The target was an acyl carrier protein from Streptomycetaceae.

Target sequence: MEDVYTRLVELLTSTFGLDADSISPTSTLSALELDSLALVELSVAAQEEFEVSIEDNEMEPESTVGQAAEIISQKMVTVR

Starting antibody Fv, numbered sequentially along each chain: VH: QVQLQQPGTELVNPGASLKMSCKTSGYDFTKYLIHWVKQTPGQGLEWIGAIYAGNGGTSYSQKFKGKATLTTDTSSSTAYMQLSSLTSEDSAVYYCARLFIGEGTYWGQGTSVTVSS VL: QIVLTQSPSSLAVSVGEKVTLSCKSSQSLLLSGSSDSGLAWYQQKSGRSPKLLLHWASIRASGVPDRFTGSGSGTDFTLTISSVKAEDLAVYYCQQWYESPLTFGGGTKLEIK

Predicted structure:
């Protein structure tokens, strides 16, 4: 959780110019004012950063940053 | 409604292997980890590991590497745990659980395993 | 791995009393850049599977009564039951969601006099 969460926050700040101090694991993506285009951009950036596949319905406005990190973390569970 | 169903009891001989099931319903099995947890009677809870049904990826506690093997069958929405080389120390209740932040937790009723002498 | 130490191991109280249960972590559970800690509390009644009470140290799960509150941050966490009811007879566990492997505290058994 911690590693993915930290990297996701860095992605949010670098991609959208958000203040890291305004982001918490309970913040919803809509509360960060990410519209539907921004969520697509976030999904693309996250898929590149974490090398995972993210489906359209997996990052929604009501998702929290902590939940988004958990979704990514689940996909990164070690194989090999 | 999300449900995880486990067989209630298993009686097994020392040295044998046991494969137990966790049949899920009410959600997309491929989108969540299934966690496995051991509980000895009167003892605490121990995390064994987890499997992501979407890609078959596994993670194990160091204590259970070589003891437990996690698999899934996506066509039946069922997760499995196999325990090898059973001893009396493996006698416990074993839970499967879906543990996802903010959506509540869902636990099977537990499988009580007794390794007879 | 992260060790969670719960105290006391057991206690007995009367209905209506306030109880506090302690969980201490061997390392900080604070997520970097936030005030939130990756700690959950569970209630387990005899013969039942665990039930989530709190996540993020202090946020109640859906349907959990207000008498259950969580506090603490970093390494020291407390579960408080403000007015114990007979139905609160259970073992209470803390769990960290901070990193793999996930770990649980040893539990606190709450008995009702």
């Amino acid at each position: 959780m911690e590693d993915v969460y930290t990297r996701l926050v860095e992605l949010l700040t670098s991609t959208f110019g958000l203040d890291a101090d305004s982001i918490s694991p309970t913040s919803t993506l809509s509360a960060l004012e990410l519209d539907s285009l921004a969520l697509v951009e976030l999904s693309v950036a996250a898929q590149e950063e974490f090398e995972v596949s993210i489906e359209d319905n997996e990052m929604e406005p009501e998702s929290t940053v902590g939940q988004a990190a958990e979704i990514i973390s689940q996909k990164m569970v070690t194989v090999r | 409604q999300v449900q995880l169903q486990q067989p209630g009891t298993e009686l097994v001989n020392p040295g044998a292997s046991l494969k137990m099931s966790c049949k899920t319903s009410g959600y997309d099995f491929t989108k969540y980890l299934i966690h496995w947890v051991k509980q000895t009677p009167g003892q605490g809870l121990e995390w064994i590991g987890a499997i992501y049904a979407g890609n078959g990826g596994t993670s194990y506690s160091q204590k259970f590497k070589g003891k437990a093997t996690l698999t899934t069958d996506t066509s039946s929405s069922t997760a499995y745990m196999q325990l090898s080389s059973l001893t009396s120390e493996d006698s416990a209740v074993y839970y499967c659980a879906r543990l996802f932040i903010g959506e509540g937790t869902y636990w099977g009723q537990g499988t009580s395993v007794t390794v007879s002498s | 791995q992260i060790v969670l130490t719960q105290s006391p191991s057991s206690l007995a109280v009367s209905v209506g009393e306030k109880v506090t249960l302690s969980c201490k972590s061997s390392q900080s559970l604070l997520l970097s850049g936030s005030s939130d800690s990756g700690l959950a509390w569970y209630q387990q009644k005899s013969g039942r599977s665990p039930k989530l009470l709190l996540h993020w140290a202090s946020i109640r799960a859906s349907g959990v009564p207000d008498r259950f509150t969580g506090s603490g941050s970093g390494t020291d966490f407390t579960l408080t039951i403000s007015s114990v009811k007979a139905e609160d007879l259970a073992v209470y566990y803390c769990q960290q969601w901070y990193e793999s492997p996930l770990t649980f505290g040893g539990g606190t058994k709450l008995e009702i006099k």

All structures and binding outcomes here came from computation, not experiment.

Round 1 combined VH T58L with VL S32R/W56Q. VH T58 and VL S32 made backbone hydrogen bonds to target T78 and E2, respectively, while VL W56 lay against target P25 and T26. Predicted binding was far weaker, and no reliable pose emerged. Losing the broad indole surface may have contributed.

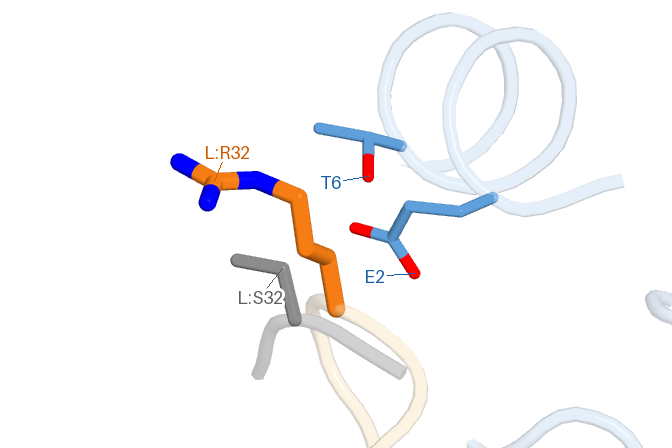
VL S32R overlaid on the parent pose near target E2 and T6, with the old side chain gray, the new orange and target residues blue. In every panel, a dashed line is a polar contact in that particular model; the text counts only contacts that most of the models share.

Round 2 tried VH L33P/F100L with VL D36E. VH L33 touched target Q74 and V77, VH F100 spanned target Q67, E70, I71 and Q74, and VL D36 met target P25. The set was predicted to be deleterious. VH L100 packed only against target I71, VH P33 lost the backbone hydrogen bond to target Q74, and VH K31 lost its salt bridges. Leucine's smaller surface and proline's missing amide hydrogen were plausible causes.

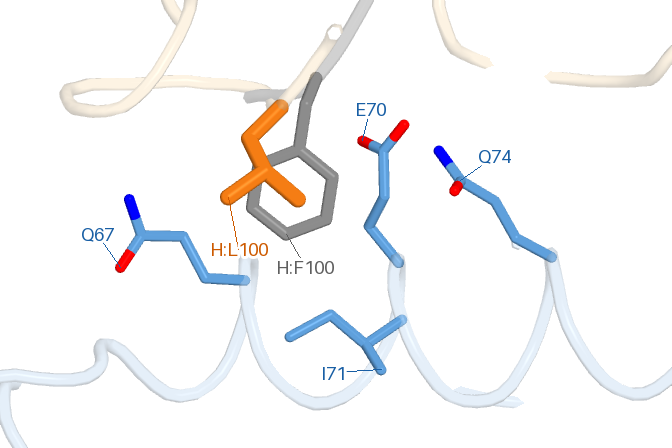
VH F100L beside target Q67, E70, I71 and Q74.

In round 3, VH K31R replaced a lysine salt-bridged to target E55 and E58, and VL Y98K a tyrosine that packed and paired backbones with target E2. The variant was expected to be a much weaker binder. Its placement was uncertain, suggesting that positive charge near these glutamates was not enough.

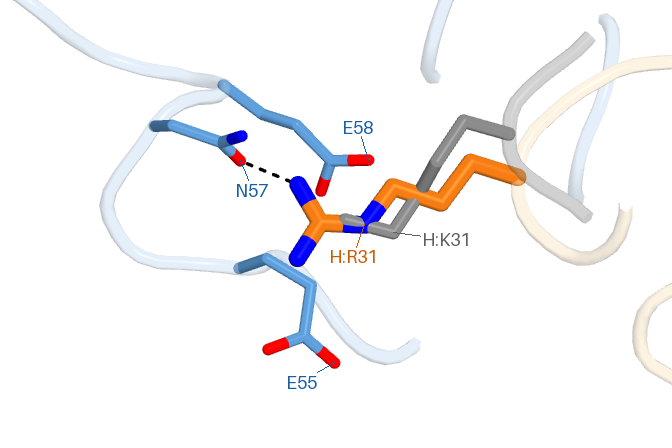
VH K31R with target E55, N57 and E58.

Round 4 joined VH L33T to VL L30K/Y98R. VH L33 rested on target Q74 and V77; VL L30 grazed target E2, which VL Y98 held closely. These edits were predicted to destabilize the complex greatly. No dependable pose remained, perhaps because hydrophobic packing was reduced in both chains.

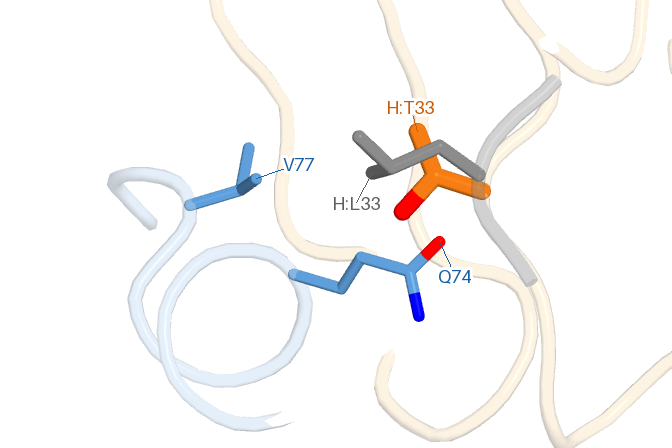
VH L33T overlaid on the parent pose near target Q74 and V77.

Round 5 introduced VH F100Y and VL L31W/W97V. VH F100 covered the target helix around I71, VL L31 lay against target Y5 and P25, and VL W97 brushed target M1 and E70. Predicted binding was much weaker, with no trustworthy geometry. The two enlarged side chains might have crowded their sites.

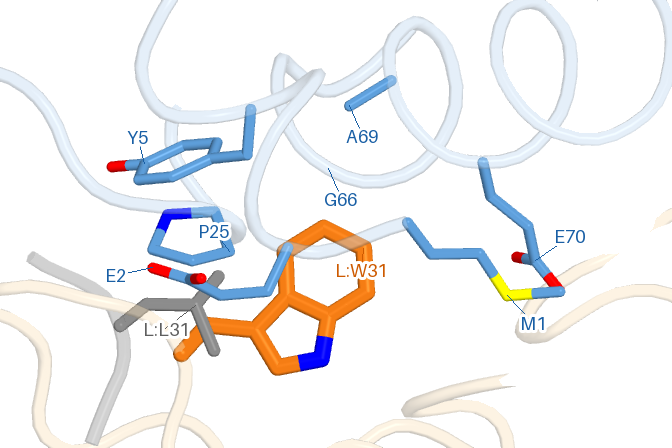
VL L31W among target M1, E2, Y5, P25 and E70.

Round 6 paired VH F100H with VL Y98H, changing the rings against that helix and target E2, respectively. The pair was predicted to be strongly deleterious. New contacts could not be assigned, but the smaller, more polar imidazoles probably offered poorer packing.

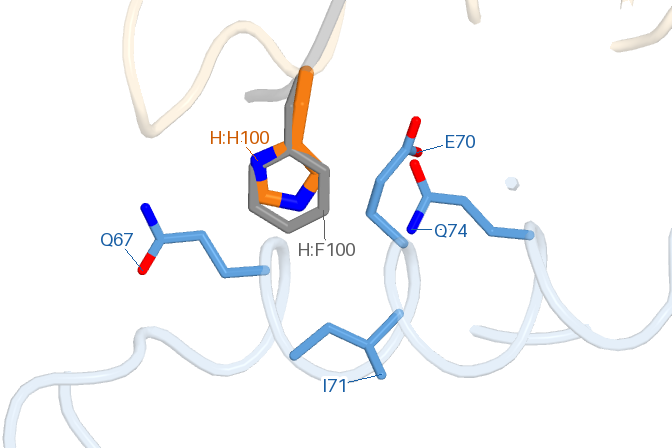
VH F100H overlaid on the parent pose near target Q67, E70, I71 and Q74.

VH G102P/E103S and VL S34D made up round 7. Both VH residues skimmed target Q67, and the VL serine skimmed target Y5 and P25. A far weaker binder was expected, and its pose was unresolved. Proline may have restricted the CDR-H3 backbone, though its effect was not isolated.

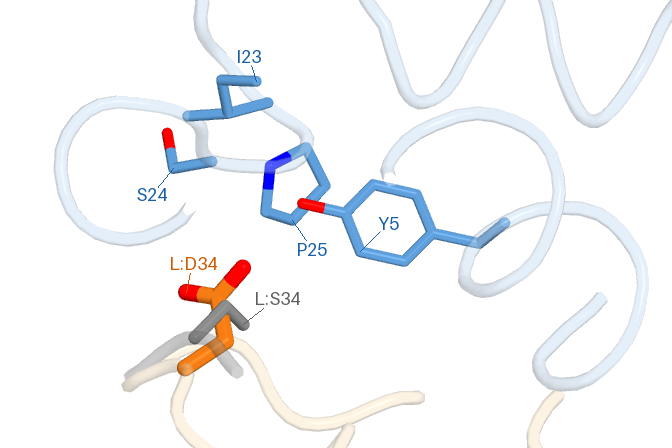
VL S34D overlaid on the parent pose near target Y5, I23, S24 and P25.

Round 8 combined VH F100Y, at the helix contact, with VL L31H/D36K, where both old residues touched target P25. The combination was predicted to destabilize the complex severely. No clear arrangement emerged; the added hydroxyl, the imidazole or the charge reversal could each have been responsible.

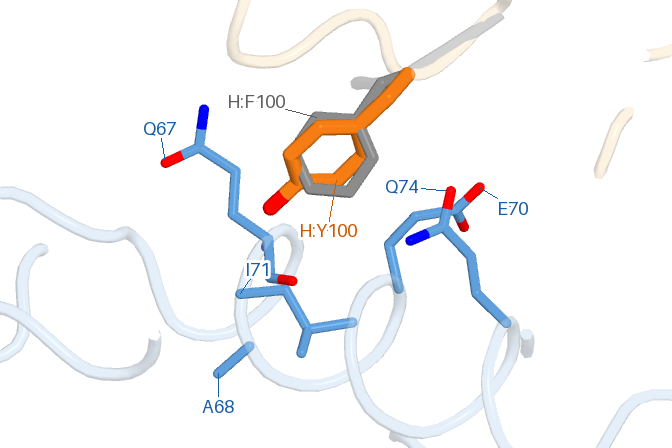
VH F100Y overlaid on the parent pose near target Q67, E70, I71 and Q74.

Round 9 tested VH G57Y/G102S. The first glycine lightly touched target V77, T78 and V79, and the second target Q67. Predicted binding was far weaker, without a credible pose. Either site might have needed glycine's small size or backbone freedom.

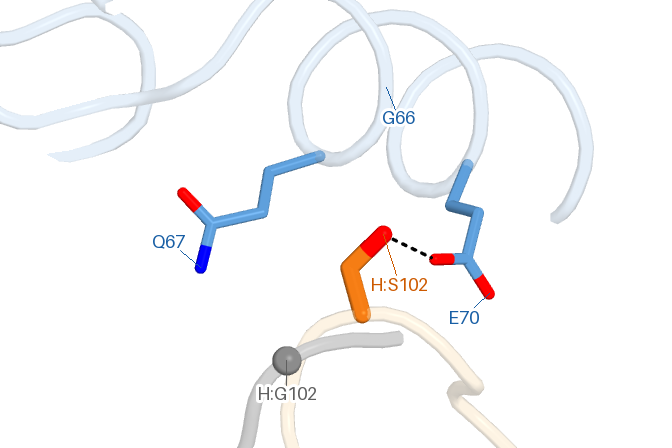
VH G102S beside target G66, Q67 and E70.

In round 10, VH G57R/F100W/I101N altered the glycine near the target's tail, the phenylalanine on its helix, and an isoleucine that packed and made a backbone hydrogen bond at target Q67. The edits were predicted to be highly deleterious. The binder could not be placed reliably, possibly because CDR-H3 no longer matched the helix.

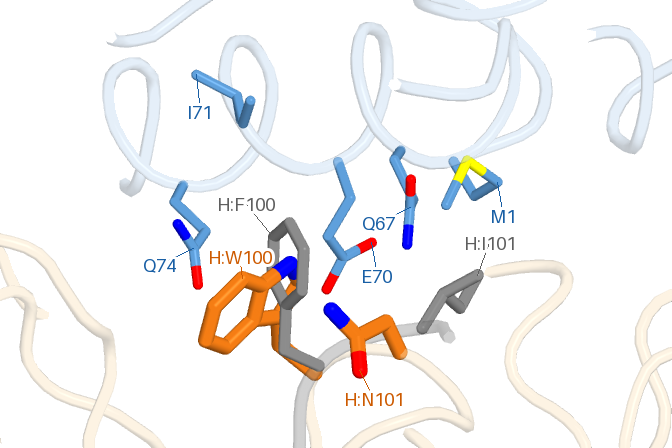
VH F100W/I101N overlaid on the parent pose near target Q67, E70, I71 and Q74.

Round 11 made VL L30Q/G38A. The leucine grazed target E2, and the glycine had no persistent target contact. Predicted binding was stronger, and this variant became the parent sequence. Contacts at the edited sites were unchanged, but the VH G102 backbone gained hydrogen bonds to target Q67 and E70, while VH I101 lost its bond to Q67. An indirect adjustment of the loops seemed likely.

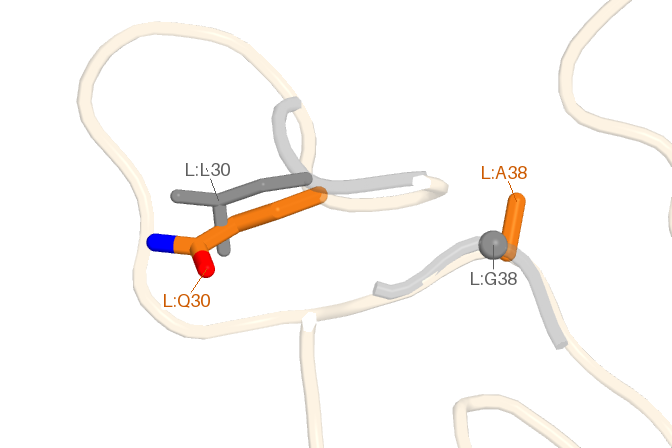
VL L30Q/G38A, with no target residue near enough to draw.

Round 12 applied VH S59F/I101N. The serine brushed target V77, and the isoleucine backbone now hydrogen-bonded to target E70. The variant was expected to be a much weaker binder than its parent. With no settled pose, crowding at VH 59 and lost hydrophobicity at VH 101 both remained possible explanations.

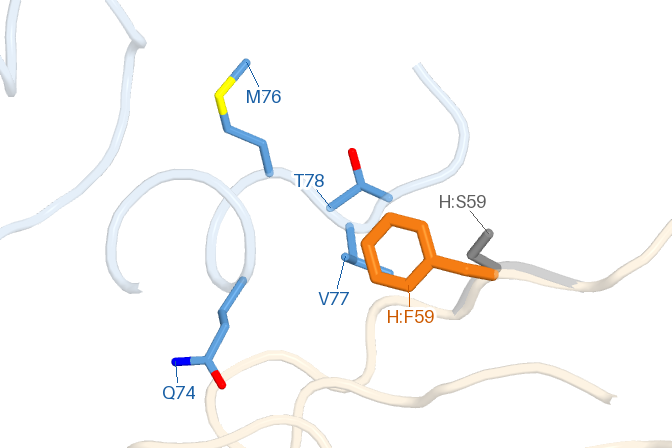
VH S59F overlaid on the parent pose near target Q74, M76, V77 and T78.

Round 13 brought together VH L33Q/T58N and VL S35K. VH L33 contacted target Q74 and V77, VH T58 by now only skimmed the target's tail, and VL S35 had no lasting partner. The edits were predicted to be beneficial and entered the parent sequence. VH Q33 kept the packing and backbone bond at target Q74, and VH N58 restored backbone pairing with target T78. That pairing may have outweighed the loss of packing on target V77 and of a hydrogen bond from VL S32 to target E2.

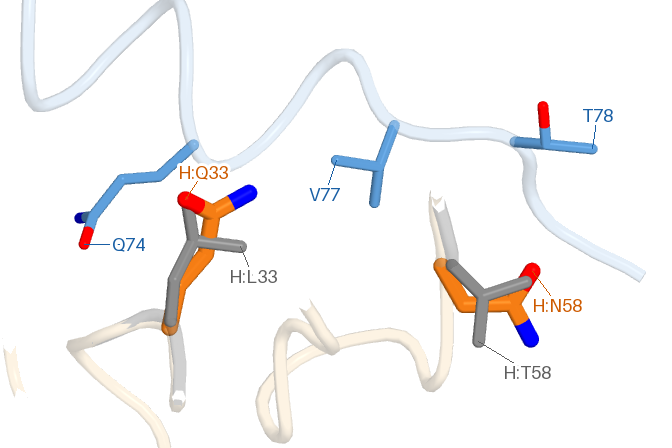
VH L33Q/T58N with target Q74, V77 and T78.

Round 14 tried VH F100L/I101N with VL L31W. The old VH pair engaged the target helix around E70, while VL L31 touched target E2, Y5 and P25. Predicted binding was far weaker, and no pose was convincing. Each edit had appeared in an earlier unfavorable set, but never alone, so the cause stayed unclear.

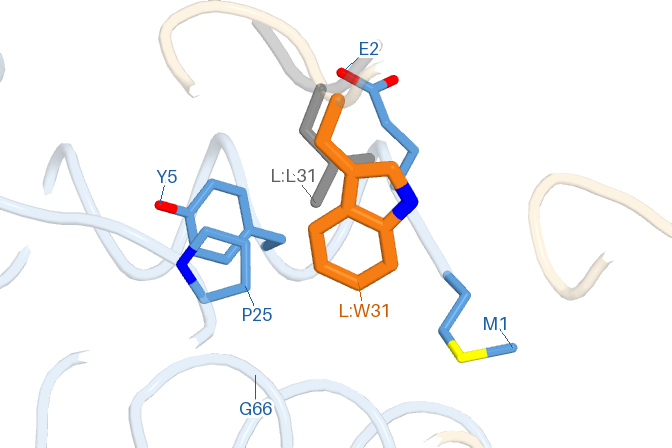
VL L31W near target M1, E2, Y5, P25 and G66.

Round 15 combined VH Y52G/G56F with VL L31I. VH Y52 lay against target Q74 and K75, hydrogen-bonding to the latter; VH G56 grazed target T78; and VL L31 met target E2, Y5 and P25. The set was predicted to destabilize the complex greatly. VH G52 lost contact and VH F56 took over its packing, while VL I31 retained only target Y5. VH K31 and Q33 lost their backbone bonds to target Q74, and K31 its bridge to target E55. New bonds to Q74 apparently did not compensate.

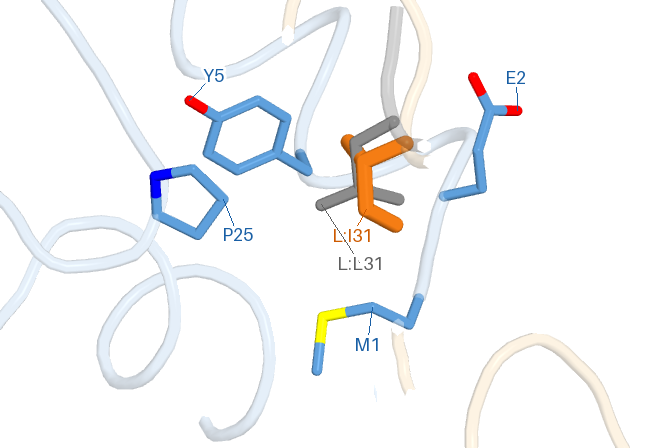
VL L31I beside target M1, E2, Y5 and P25.

Round 16 introduced VH I101F and VL L31D/D36E. The VH I101 backbone bonded to target E70, VL L31 touched target E2, Y5 and P25, and VL D36 touched target P25. The edits were predicted to stabilize the complex and were kept. VH F101 added packing on target E70, VL D31 packed against and hydrogen-bonded to target T6, and the longer VL E36 reached target Y5 as well as P25. VH Q33 and VL K35 also bonded to the backbones of target Q74 and D21, respectively. Together these gains probably offset the like charges of VL D31 and target E2, and the loss of the VL S32 backbone bond to E2.

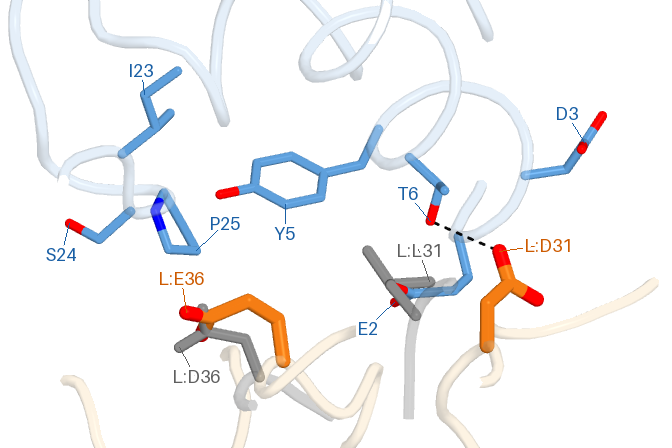
VL L31D/D36E near target E2, Y5, T6 and P25, with the old binder overlaid on the new pose.

This design was the best overall, and was expected to be a far stronger binder than the starting Fv. It carried VH L33Q/T58N/I101F and VL L30Q/L31D/S35K/D36E/G38A.

Final sequence: VH: QVQLQQPGTELVNPGASLKMSCKTSGYDFTKYQIHWVKQTPGQGLEWIGAIYAGNGGNSYSQKFKGKATLTTDTSSSTAYMQLSSLTSEDSAVYYCARLFFGEGTYWGQGTSVTVSS VL: QIVLTQSPSSLAVSVGEKVTLSCKSSQSLQDSGSKESALAWYQQKSGRSPKLLLHWASIRASGVPDRFTGSGSGTDFTLTISSVKAEDLAVYYCQQWYESPLTFGGGTKLEIK

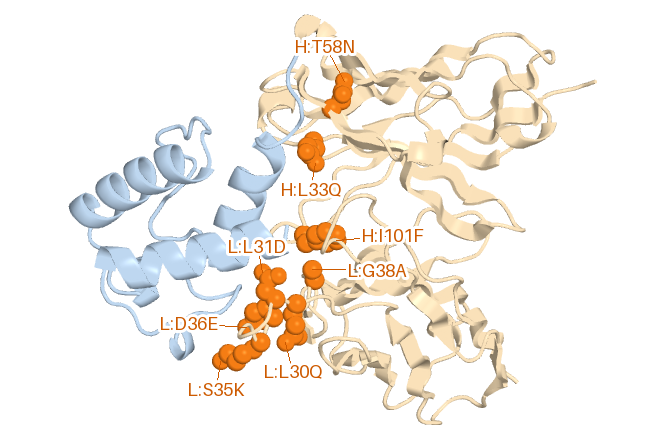
The final complex, with the target pale blue, the binder pale orange and side chains differing from the start as orange spheres.

The predictions favored a binder centered on the target helix from Q67 to K75, with phenylalanines at VH 100 and 101 and tyrosine at VH 52 for packing, glycine at VH 102 for backbone hydrogen bonds, and glutamine at VH 33 facing target Q74. Around this core, they favored VH K31 against target E55 and E58, and asparagines at VH 55 and 58 along the target backbone at K75 and T78. The target's Y5 and P25 patch suited the long or hydrophobic side chains of VL E36, W56 and I59, with a short hydrogen-bond acceptor at VL 31 for target T6 and VL Y98 against target E2.

They disfavored every set that replaced VH F100, K31, Y52, G57 or G102, or VL W56 or Y98, as well as those placing asparagine at VH 101 or a ring at VL 31. Because edits always came in groups, these preferences described combinations rather than isolated effects.